Student: The target is an HTH gntR-type domain-containing protein from Pseudomonadota.

Its sequence is: MRNPQHALKIDIDRRQTLPIYLQICERFKAAIRAKHLKPGDRVPALRALATQLNTARGTVETAYDILVDEGYLQMRGAAGTFVSSSLPASVLNLAAPRVRECADVPRAEPALT

The starting antibody Fv, numbered sequentially along each chain, is: VH: EVQLVESGGGLVQPGGSLRLSCAASEFIDGPQLMSWVRQAPGKGLEWVSVILDDGETYYADSVKGRFTISRDNSKNTLYLQMNSLRAEDTGVYYCARWVSPDKEYWGQGTLVTVSS VL: DIQMTQSPSSLSASVGDRVTITCQASQDISDFLNWYQQKPGKAPKLLIFDATNLNTGVPSRFSASGSGTDFTFTISSLQPEDIATYYCHQFKSYPLTFGQGTRLEIK

In silico complex, binder last:
């Protein structure tokens, strides 16, 4: 049996100017690149992660929406949200340097604490 | 290998109560859905209830208001409190844990008989 | 609520036959559907996940197809150990629902 927390260590740094929802995106992408989260792994429900990070549910939802739009996560109905079975090519190899944050430019969103 | 073991089934009169338990033999890593599924004798499977990793719960309409799903993560145990039992609640109750699309664990079931 | 209708309710076939079971959802469930095998006195076993994917350790004679509302489960060459009841199960939305089951027997 493995350590139960190895795949779910998502940290944020409130001192950074990078918005929290983008920090969440980068943490998930980093975990997927490092294979700490694998295709088909379940990720926490929105409220569970918001509680864990002490942030608003809407902030986590925005991050998850970006990750789904970029092909990192899939929402699977009542079953929940999972790491996509068809990850973006940039995750599957070590091609040229790339942006270390979510691919989309952040849209305006409500500021939440 | 992870094993789920249900307990707490038995014979009970209509209007009575039972509390089912489902213990996992070892810790299951990661978020998961924990659910109850029942099967009346000679009949098909019926989903009963689920509890999500955030504590949110859902119930089949046939049991809503009478059954309460809960868990104790420190004991690695899922519960189903069944009140106001009816004859149609008779059946085998399975617990299940759904970890990933292709990975789930089921118990062997516990029999609940509601009869005078 | 999403109703799942399986056909047929029961089926008798010979070893080696091709067996087909269908499941129809009352509304679009995309590919949010699993197929289960249940043998008498046992818990259900996941054979097919996400409508089409064969689970690890499941023999290649099992397959499934479909998306939306119409789903098909196939055993290409029936074996004696395939005697069981088969269920489709939708997980698009709550309440979760199963088909009524298809009892498969060998004649």
């Amino acid at each position: 049996m493995r350590n139960p927390q190895h795949a779910l260590k998502i940290d944020i740094d409130r001192r950074q100017t990078l918005p929290i929802y983008l920090q969440i995106c980068e943490r998930f992408k980093a975990a997927i690149r490092a294979k700490h989260l694998k295709p088909g792994d379940r990720v926490p429900a929105l409220r569970a992660l918001a509680t864990q990070l002490n942030t608003a549910r809407g902030t986590v939802e925005t991050a998850y929406d970006i990750l789904v739009d970029e092909g990192y996560l899939q929402m699977r109905g009542a079953a929940g949200t999972f790491v996509s079975s068809s990850l973006p090519a940039s995750v599957l190899n070590l091609a040229a340097p790339r942006v270390r944050e979510c691919a989309d430019v952040p849209r305006a969103e409500p500021a939440l604490t | 290998e992870v094993q789920l073991v249900e307990s707490g089934g038995g014979l009970v009169q209509p209007g009575g109560s039972l509390r089912l338990s489902c213990a996992a033999s070892e810790f299951i890593d990661g978020p998961q859905l924990m659910s109850w599924v029942r099967q009346a004798p000679g009949k098909g499977l019926e989903w009963v209830s689920v509890i999500l990793d955030d504590g949110e719960t859902y119930y089949a309409d046939s049991v809503k208001g009478r059954f309460t799903i809960s868990r104790d993560n420190s004991k690695n145990t899922l519960y189903l409190q069944m009140n106001s039992l009816r004859a149609e609640d008779t059946g085998v109750y399975y617990c299940a844990r759904w970890v990933s699309p292709d990975k789930e664990y089921w118990g062997q079931g516990t029999l609940v008989t509601v009869s005078s | 609520d999403i109703q799942m209708t399986q056909s047929p309710s029961s089926l008798s076939a010979s070893v080696g036959d091709r067996v087909t079971i269908t499941c129809q959802a009352s509304q679009d469930i995309s590919d949010f559907l699993n197929w289960y095998q249940q043998k008498p006195g046992k818990a259900p076993k996941l054979l097919i996940f996400d409508a089409t994917n064969l689970n690890t350790g499941v023999p290649s004679r099992f397959s499934a197809s479909g998306s939306g509302t119409d789903f098909t489960f196939t055993i290409s060459s029936l074996q004696p150990e395939d005697i069981a009841t088969y269920y489709c199960h939708q997980f698009k939305s709550y309440p979760l629902t199963f088909g009524q089951g298809t009892r498969l027997e060998i004649k």

Tutor: All the structures and binding outcomes here are computed, not measured.

Student: Is the heavy-chain L33I variant predicted to bind the target more strongly?

Tutor: No, it appears to bind far more weakly. L33, in CDR-H1, rests against target A79, and with isoleucine there is no reliable model of the complex. Isoleucine is just as hydrophobic but branches closer to the backbone, so shape may matter here. The starting design remains the baseline.

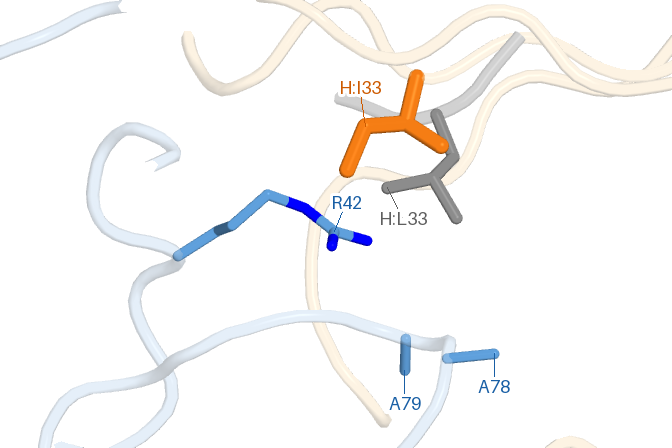
Heavy-chain L33I is overlaid on the baseline pose near target R42, A78 and A79, with the old side chain gray, the new one orange and target residues blue. The close-ups each come from a single predicted structure, whose polar contacts are dashed; a bond that most other predictions lack is treated as absent in the text.

Student: Is heavy-chain L33S likely to hurt the interaction?

Tutor: Yes, it likely hurts it badly, and leucine stays. Again the complex cannot be modelled with confidence. Serine is small and polar, and presumably cannot replace the nonpolar surface that leucine offers target A79.

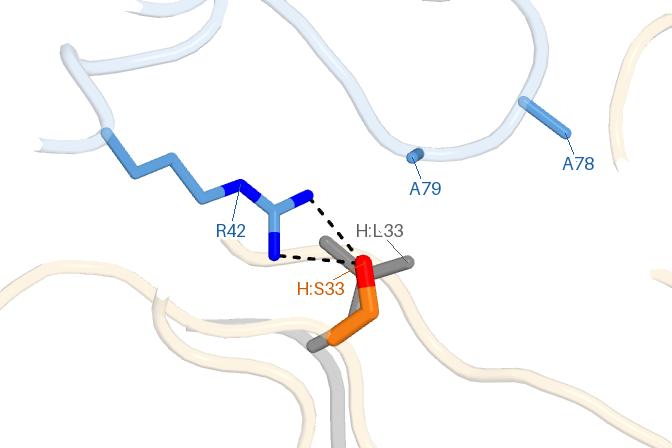
Heavy-chain L33S is shown with target R42, A78 and A79.

Student: How does light-chain S93I compare with the baseline?

Tutor: It probably underperforms by a wide margin, so it is dropped. S93, in CDR-L3, only grazes target A78, yet the variant has no dependable pose. That faint contact explains little, though a bulky branched residue might disturb neighboring light-chain K92 and Y94, which both hydrogen-bond to the backbone of target A78.

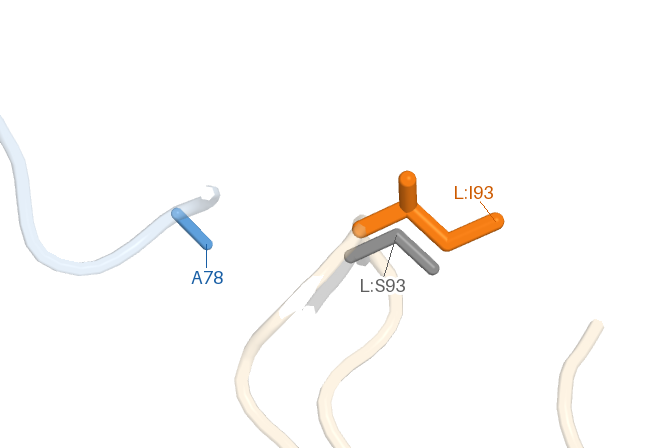
Light-chain S93I is shown beside target A78.

Student: What would you expect light-chain F91W to do to binding?

Tutor: Probably weaken it greatly. F91, also in CDR-L3, makes a backbone-to-backbone hydrogen bond with target A78 and lies against target A79. With tryptophan, no trustworthy binding arrangement emerges, perhaps because the larger ring does not fit. Phenylalanine stays.

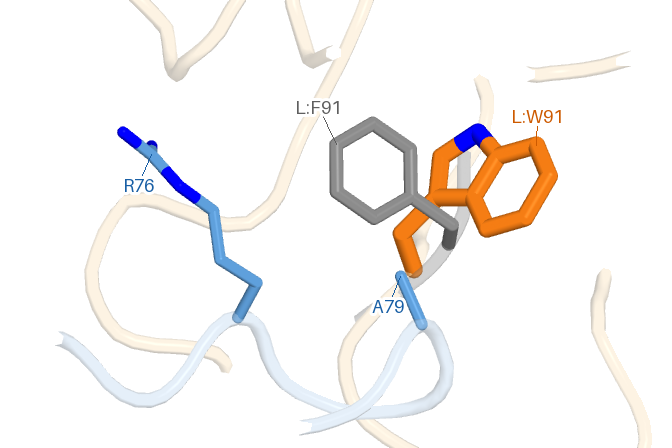
Light-chain F91W is shown with target R76 and A79.

Student: Is the heavy-chain S100R variant predicted to bind more strongly?

Tutor: Yes, it appears to. S100, in CDR-H3, only brushes target G40, R42 and F82. Arginine reaches along the target loop, hydrogen-bonding to the backbone of P39, packing against G40 and forming a salt bridge with D41. A long, positive side chain seems well suited to this exposed backbone and nearby acid. The variant becomes the baseline.

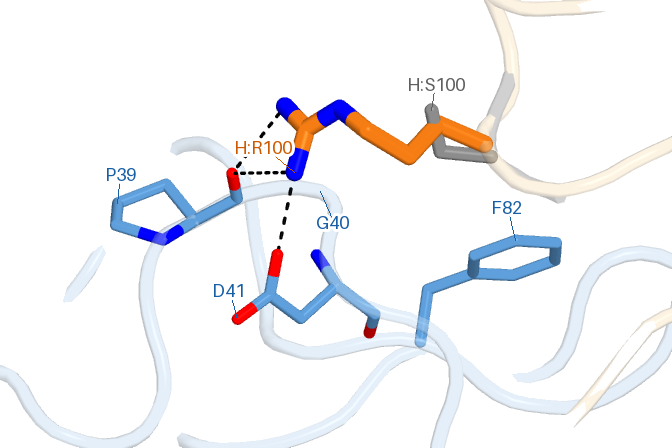
Heavy-chain S100R is shown with target P39, G40, D41 and F82.

Student: Is heavy-chain W98A likely to hurt the interaction?

Tutor: No, it should actually help, and it joins S100R in the baseline. W98, in CDR-H3, touches target A79 and uses its backbone to hydrogen-bond to target R42. Alanine keeps that bond but gives up the packing, and the backbone bond from heavy-chain P31 to target R42 also disappears. These losses do not explain a gain. The large ring may crowd the interface, but that is only an inference.

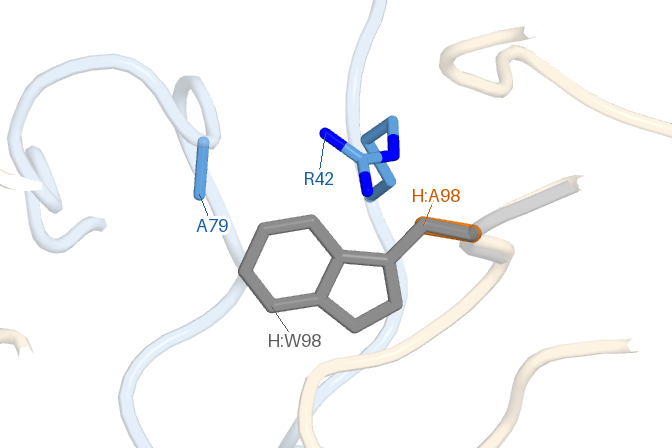
Heavy-chain W98A is shown with target R42 and A79.

Student: Evaluate heavy-chain D53L against this baseline.

Tutor: It probably falls far short, so aspartate stays. D53, in CDR-H2, sits against target A45 and hydrogen-bonds to its backbone. Leucine has no side-chain atoms able to make that bond, which may be why the variant cannot be placed confidently on the target.

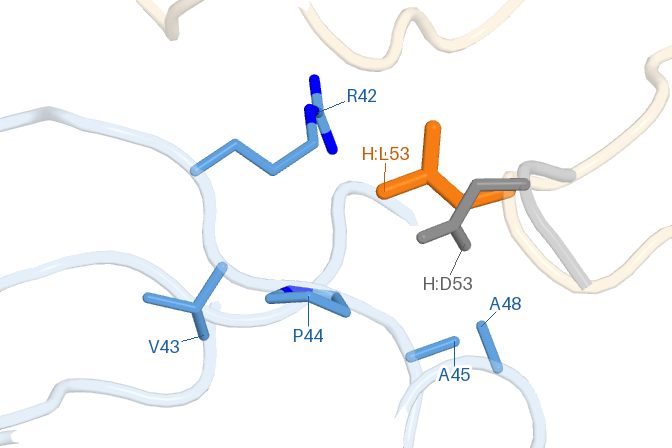
Heavy-chain D53L is overlaid on the baseline pose near target R42, V43, P44, A45 and A48.

Student: With S100R and W98A in place, what would you expect from heavy-chain L33I?

Tutor: Probably weaker binding, though the setback is smaller than before. This time there is a pose, in which isoleucine keeps leucine's contact with target A79 and also meets target R42. The extra contact brings no benefit, consistent with leucine's shape fitting better. The baseline is unchanged.

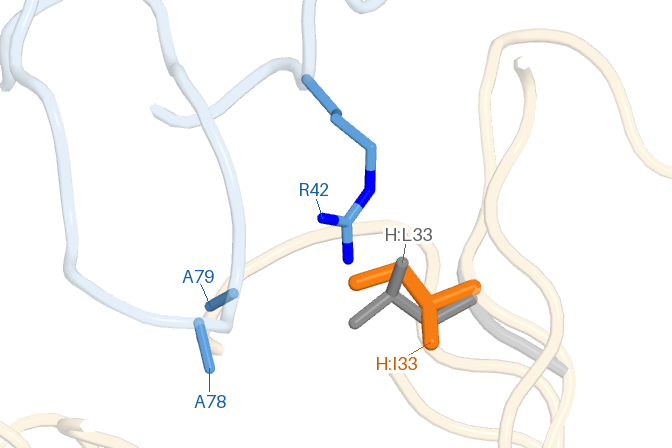
Heavy-chain L33I is shown in the updated design with target R42, A78 and A79.

Student: Is the light-chain F91D variant predicted to bind more strongly?

Tutor: No, it appears to bind much more weakly, and it is discarded. Aspartate preserves the backbone bond with target A78 and the contact with A79, while light-chain D31 even gains a backbone hydrogen bond to target R76. The contacts alone do not account for the drop. Burying a charge beside an alanine may be costly, and together with F91W this suggests a need for a nonpolar group of about phenylalanine's size.

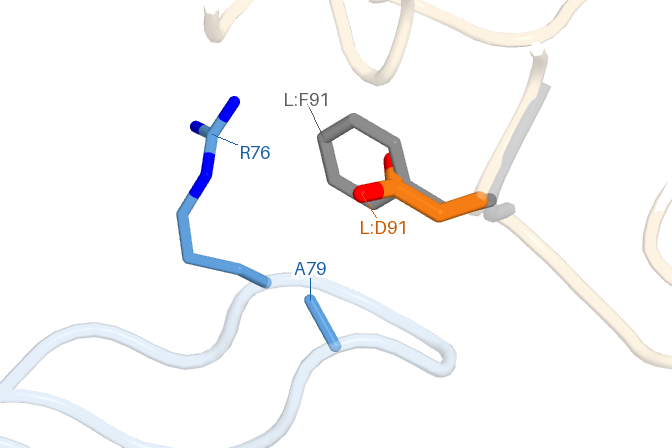
Light-chain F91D is shown with target R76 and A79.

Student: Is heavy-chain D53F likely to hurt the interaction?

Tutor: Yes, it likely does considerable harm. The antibody adopts a different pose, with the phenylalanine against target G40 and F82 and the hydrogen bond to target A45 gone. These new contacts belong to a rearranged complex, suggesting that the original site does not accept a large nonpolar ring. D53 is retained.

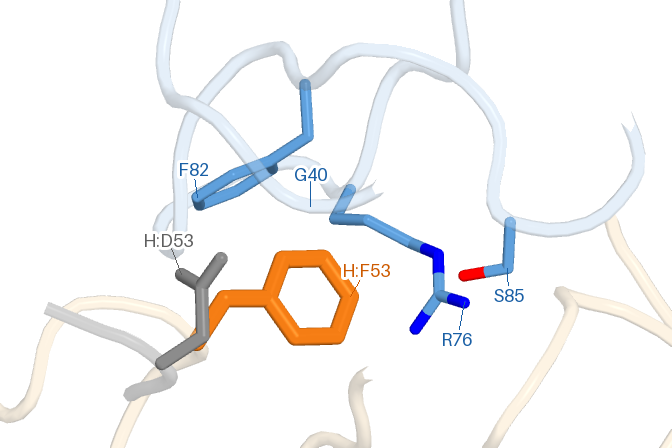
Heavy-chain D53F is shown with the earlier binder overlaid on the new pose, near target G40, R76, F82 and S85.

Student: How does heavy-chain P101I compare with the baseline?

Tutor: It probably outperforms it. P101, in CDR-H3, nestles against target G40 and F82. Isoleucine keeps both contacts and adds a backbone-to-backbone hydrogen bond with G40. Proline lacks a backbone NH, so replacing it plausibly frees a donor or lets the loop adjust, while the new side chain still suits the aromatic F82. The baseline now carries S100R+W98A+P101I in the heavy chain.

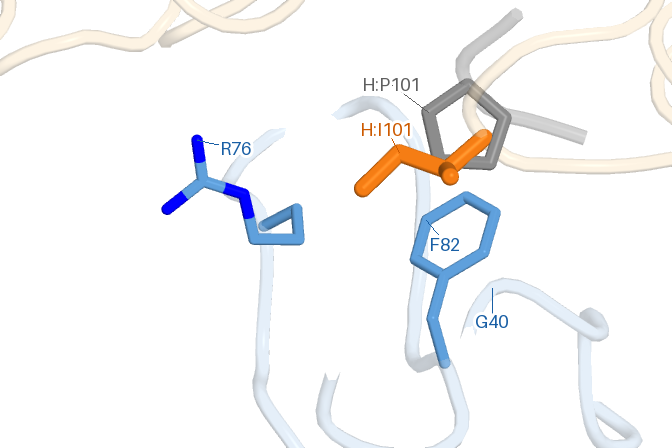
Heavy-chain P101I is shown with target G40, R76 and F82.

Student: What would you expect heavy-chain D54Q to do to binding?

Tutor: Probably weaken it sharply. D54, in CDR-H2, packs against target A45, R47 and A48, and holds R47 through both a salt bridge and a hydrogen bond from its own backbone. Glutamine still touches R47 and A48 but loses those polar links and the A45 contact. A short, negative side chain seems the better partner at the start of this target helix, so aspartate stays.

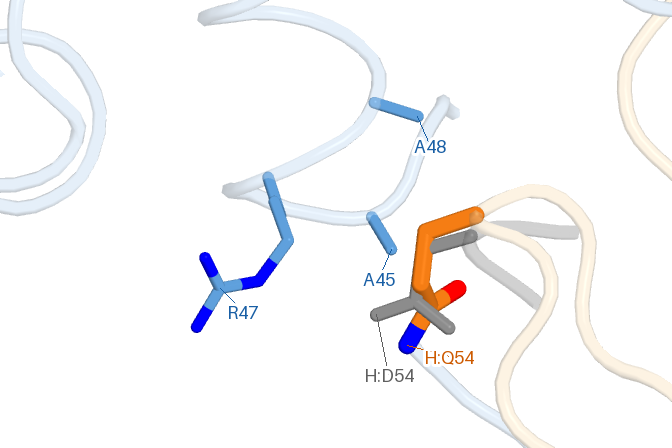
Heavy-chain D54Q is shown with target A45, R47 and A48.

Student: Now that P101I is included, is the heavy-chain D53L variant predicted to bind more strongly?

Tutor: No, it again appears far weaker and is set aside. Leucine now has a modelled position against target P44 and A48, but aspartate's packing and hydrogen bond at target A45 are missing. As with phenylalanine, nonpolar contact seems a poor trade for that polar anchor.

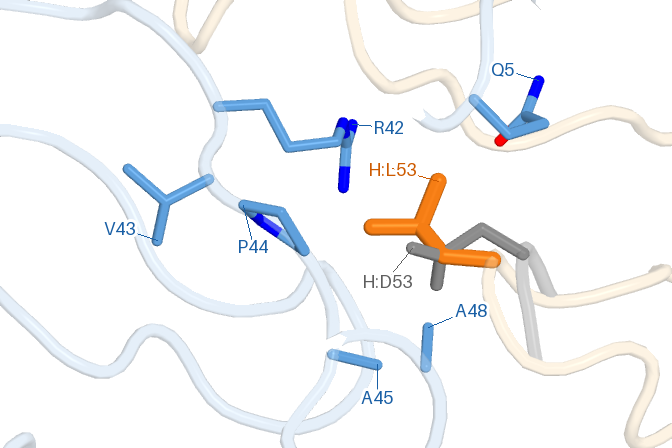
Heavy-chain D53L is shown with target Q5, R42, V43, P44, A45 and A48.

Student: Is light-chain D50L likely to hurt the interaction?

Tutor: Yes, it likely hurts it severely. D50, in CDR-L2, lies against target R76 and forms a salt bridge with it. Leucine keeps only the packing, and the salt bridge from light-chain D31 to the same arginine is lost too. A hydrophobic neighbor may leave R76 poorly placed for its polar partners. The substitution is not kept.

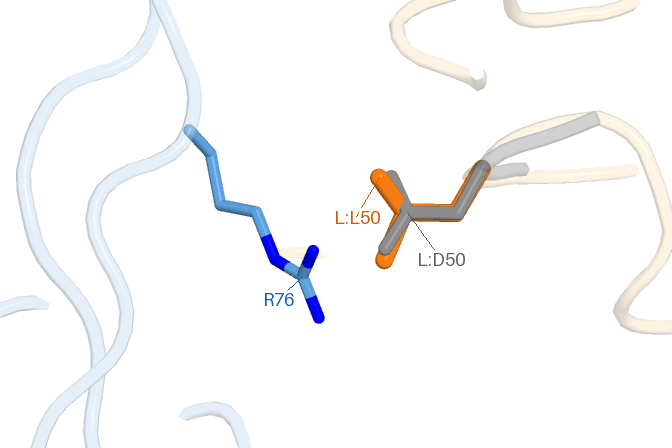
Light-chain D50L is shown beside target R76.

Student: Evaluate light-chain D50S against the baseline.

Tutor: It probably matches it. Serine replaces the salt bridge with a hydrogen bond to target R76, and heavy-chain I101 gains a contact with that arginine. Set beside D50L, this suggests that the position needs a polar partner for R76, though not necessarily a charged one. With no clear gain, the baseline keeps D50.

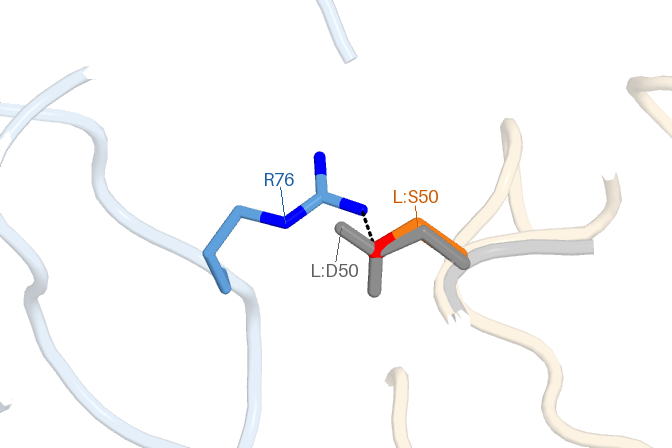
Light-chain D50S is shown beside target R76.

Student: What would you expect heavy-chain D29N to do to binding, if anything?

Tutor: Probably next to nothing. D29, in CDR-H1, hydrogen-bonds to H6 near the target's N-terminus. Asparagine loses that bond and only skims target A7, so this contact seems to contribute little. The baseline keeps D29.

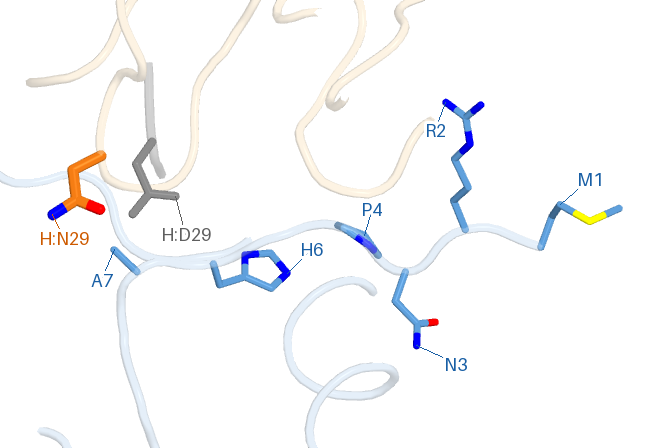
Heavy-chain D29N is shown with target M1, R2, N3, P4, H6 and A7.

Student: Which design is best overall?

Tutor: The one with heavy-chain W98A+S100R+P101I, all in CDR-H3. It is predicted to bind far better than the starting design, and its interface is modelled with confidence.

Its sequence is: VH: EVQLVESGGGLVQPGGSLRLSCAASEFIDGPQLMSWVRQAPGKGLEWVSVILDDGETYYADSVKGRFTISRDNSKNTLYLQMNSLRAEDTGVYYCARAVRIDKEYWGQGTLVTVSS VL: DIQMTQSPSSLSASVGDRVTITCQASQDISDFLNWYQQKPGKAPKLLIFDATNLNTGVPSRFSASGSGTDFTFTISSLQPEDIATYYCHQFKSYPLTFGQGTRLEIK

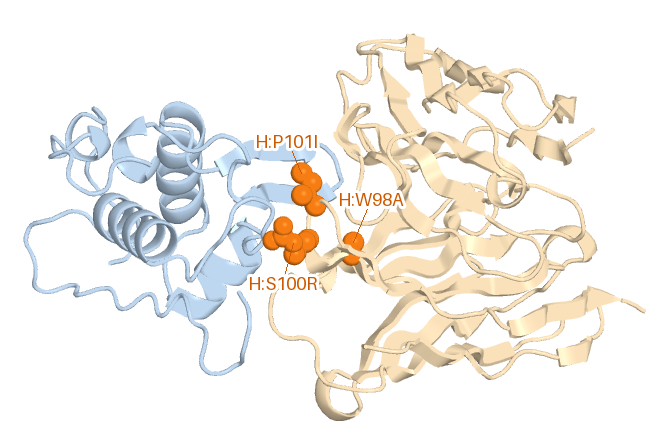
The whole final complex is shown with the target pale blue, the binder pale orange and the side chains that differ from the start as orange spheres.

Student: What does this target want from a binder?

Tutor: Along the target loop from P39 to R42, the predictions favor a small residue at heavy-chain 98, an arginine at 100 that reaches target D41, and an isoleucine at 101 that bonds to the backbone of target G40 while packing against F82.

Around target A45 and R47, they favor aspartates at heavy-chain 53 and 54, for a hydrogen bond to the target backbone and a salt bridge respectively. Heavy-chain E56 also pairs with R47 in the final model, though no variant tests it.

At target A78 and A79, they favor closely fitted nonpolar side chains, heavy-chain L33 and light-chain F91, supported by hydrogen bonds from light-chain 91, 92 and 94 to the A78 backbone. Target R76 appears to want polar company, from light-chain D31 and either aspartate or serine at light-chain 50. Heavy-chain 29 seems more forgiving, accepting asparagine.

The predictions argue against hydrophobic residues at heavy-chain 53 or light-chain 50, glutamine at heavy-chain 54, isoleucine or serine at heavy-chain 33, extra bulk or a negative charge at light-chain 91, and isoleucine at light-chain 93. Throughout, they favor matching shape and polarity over simply adding contacts.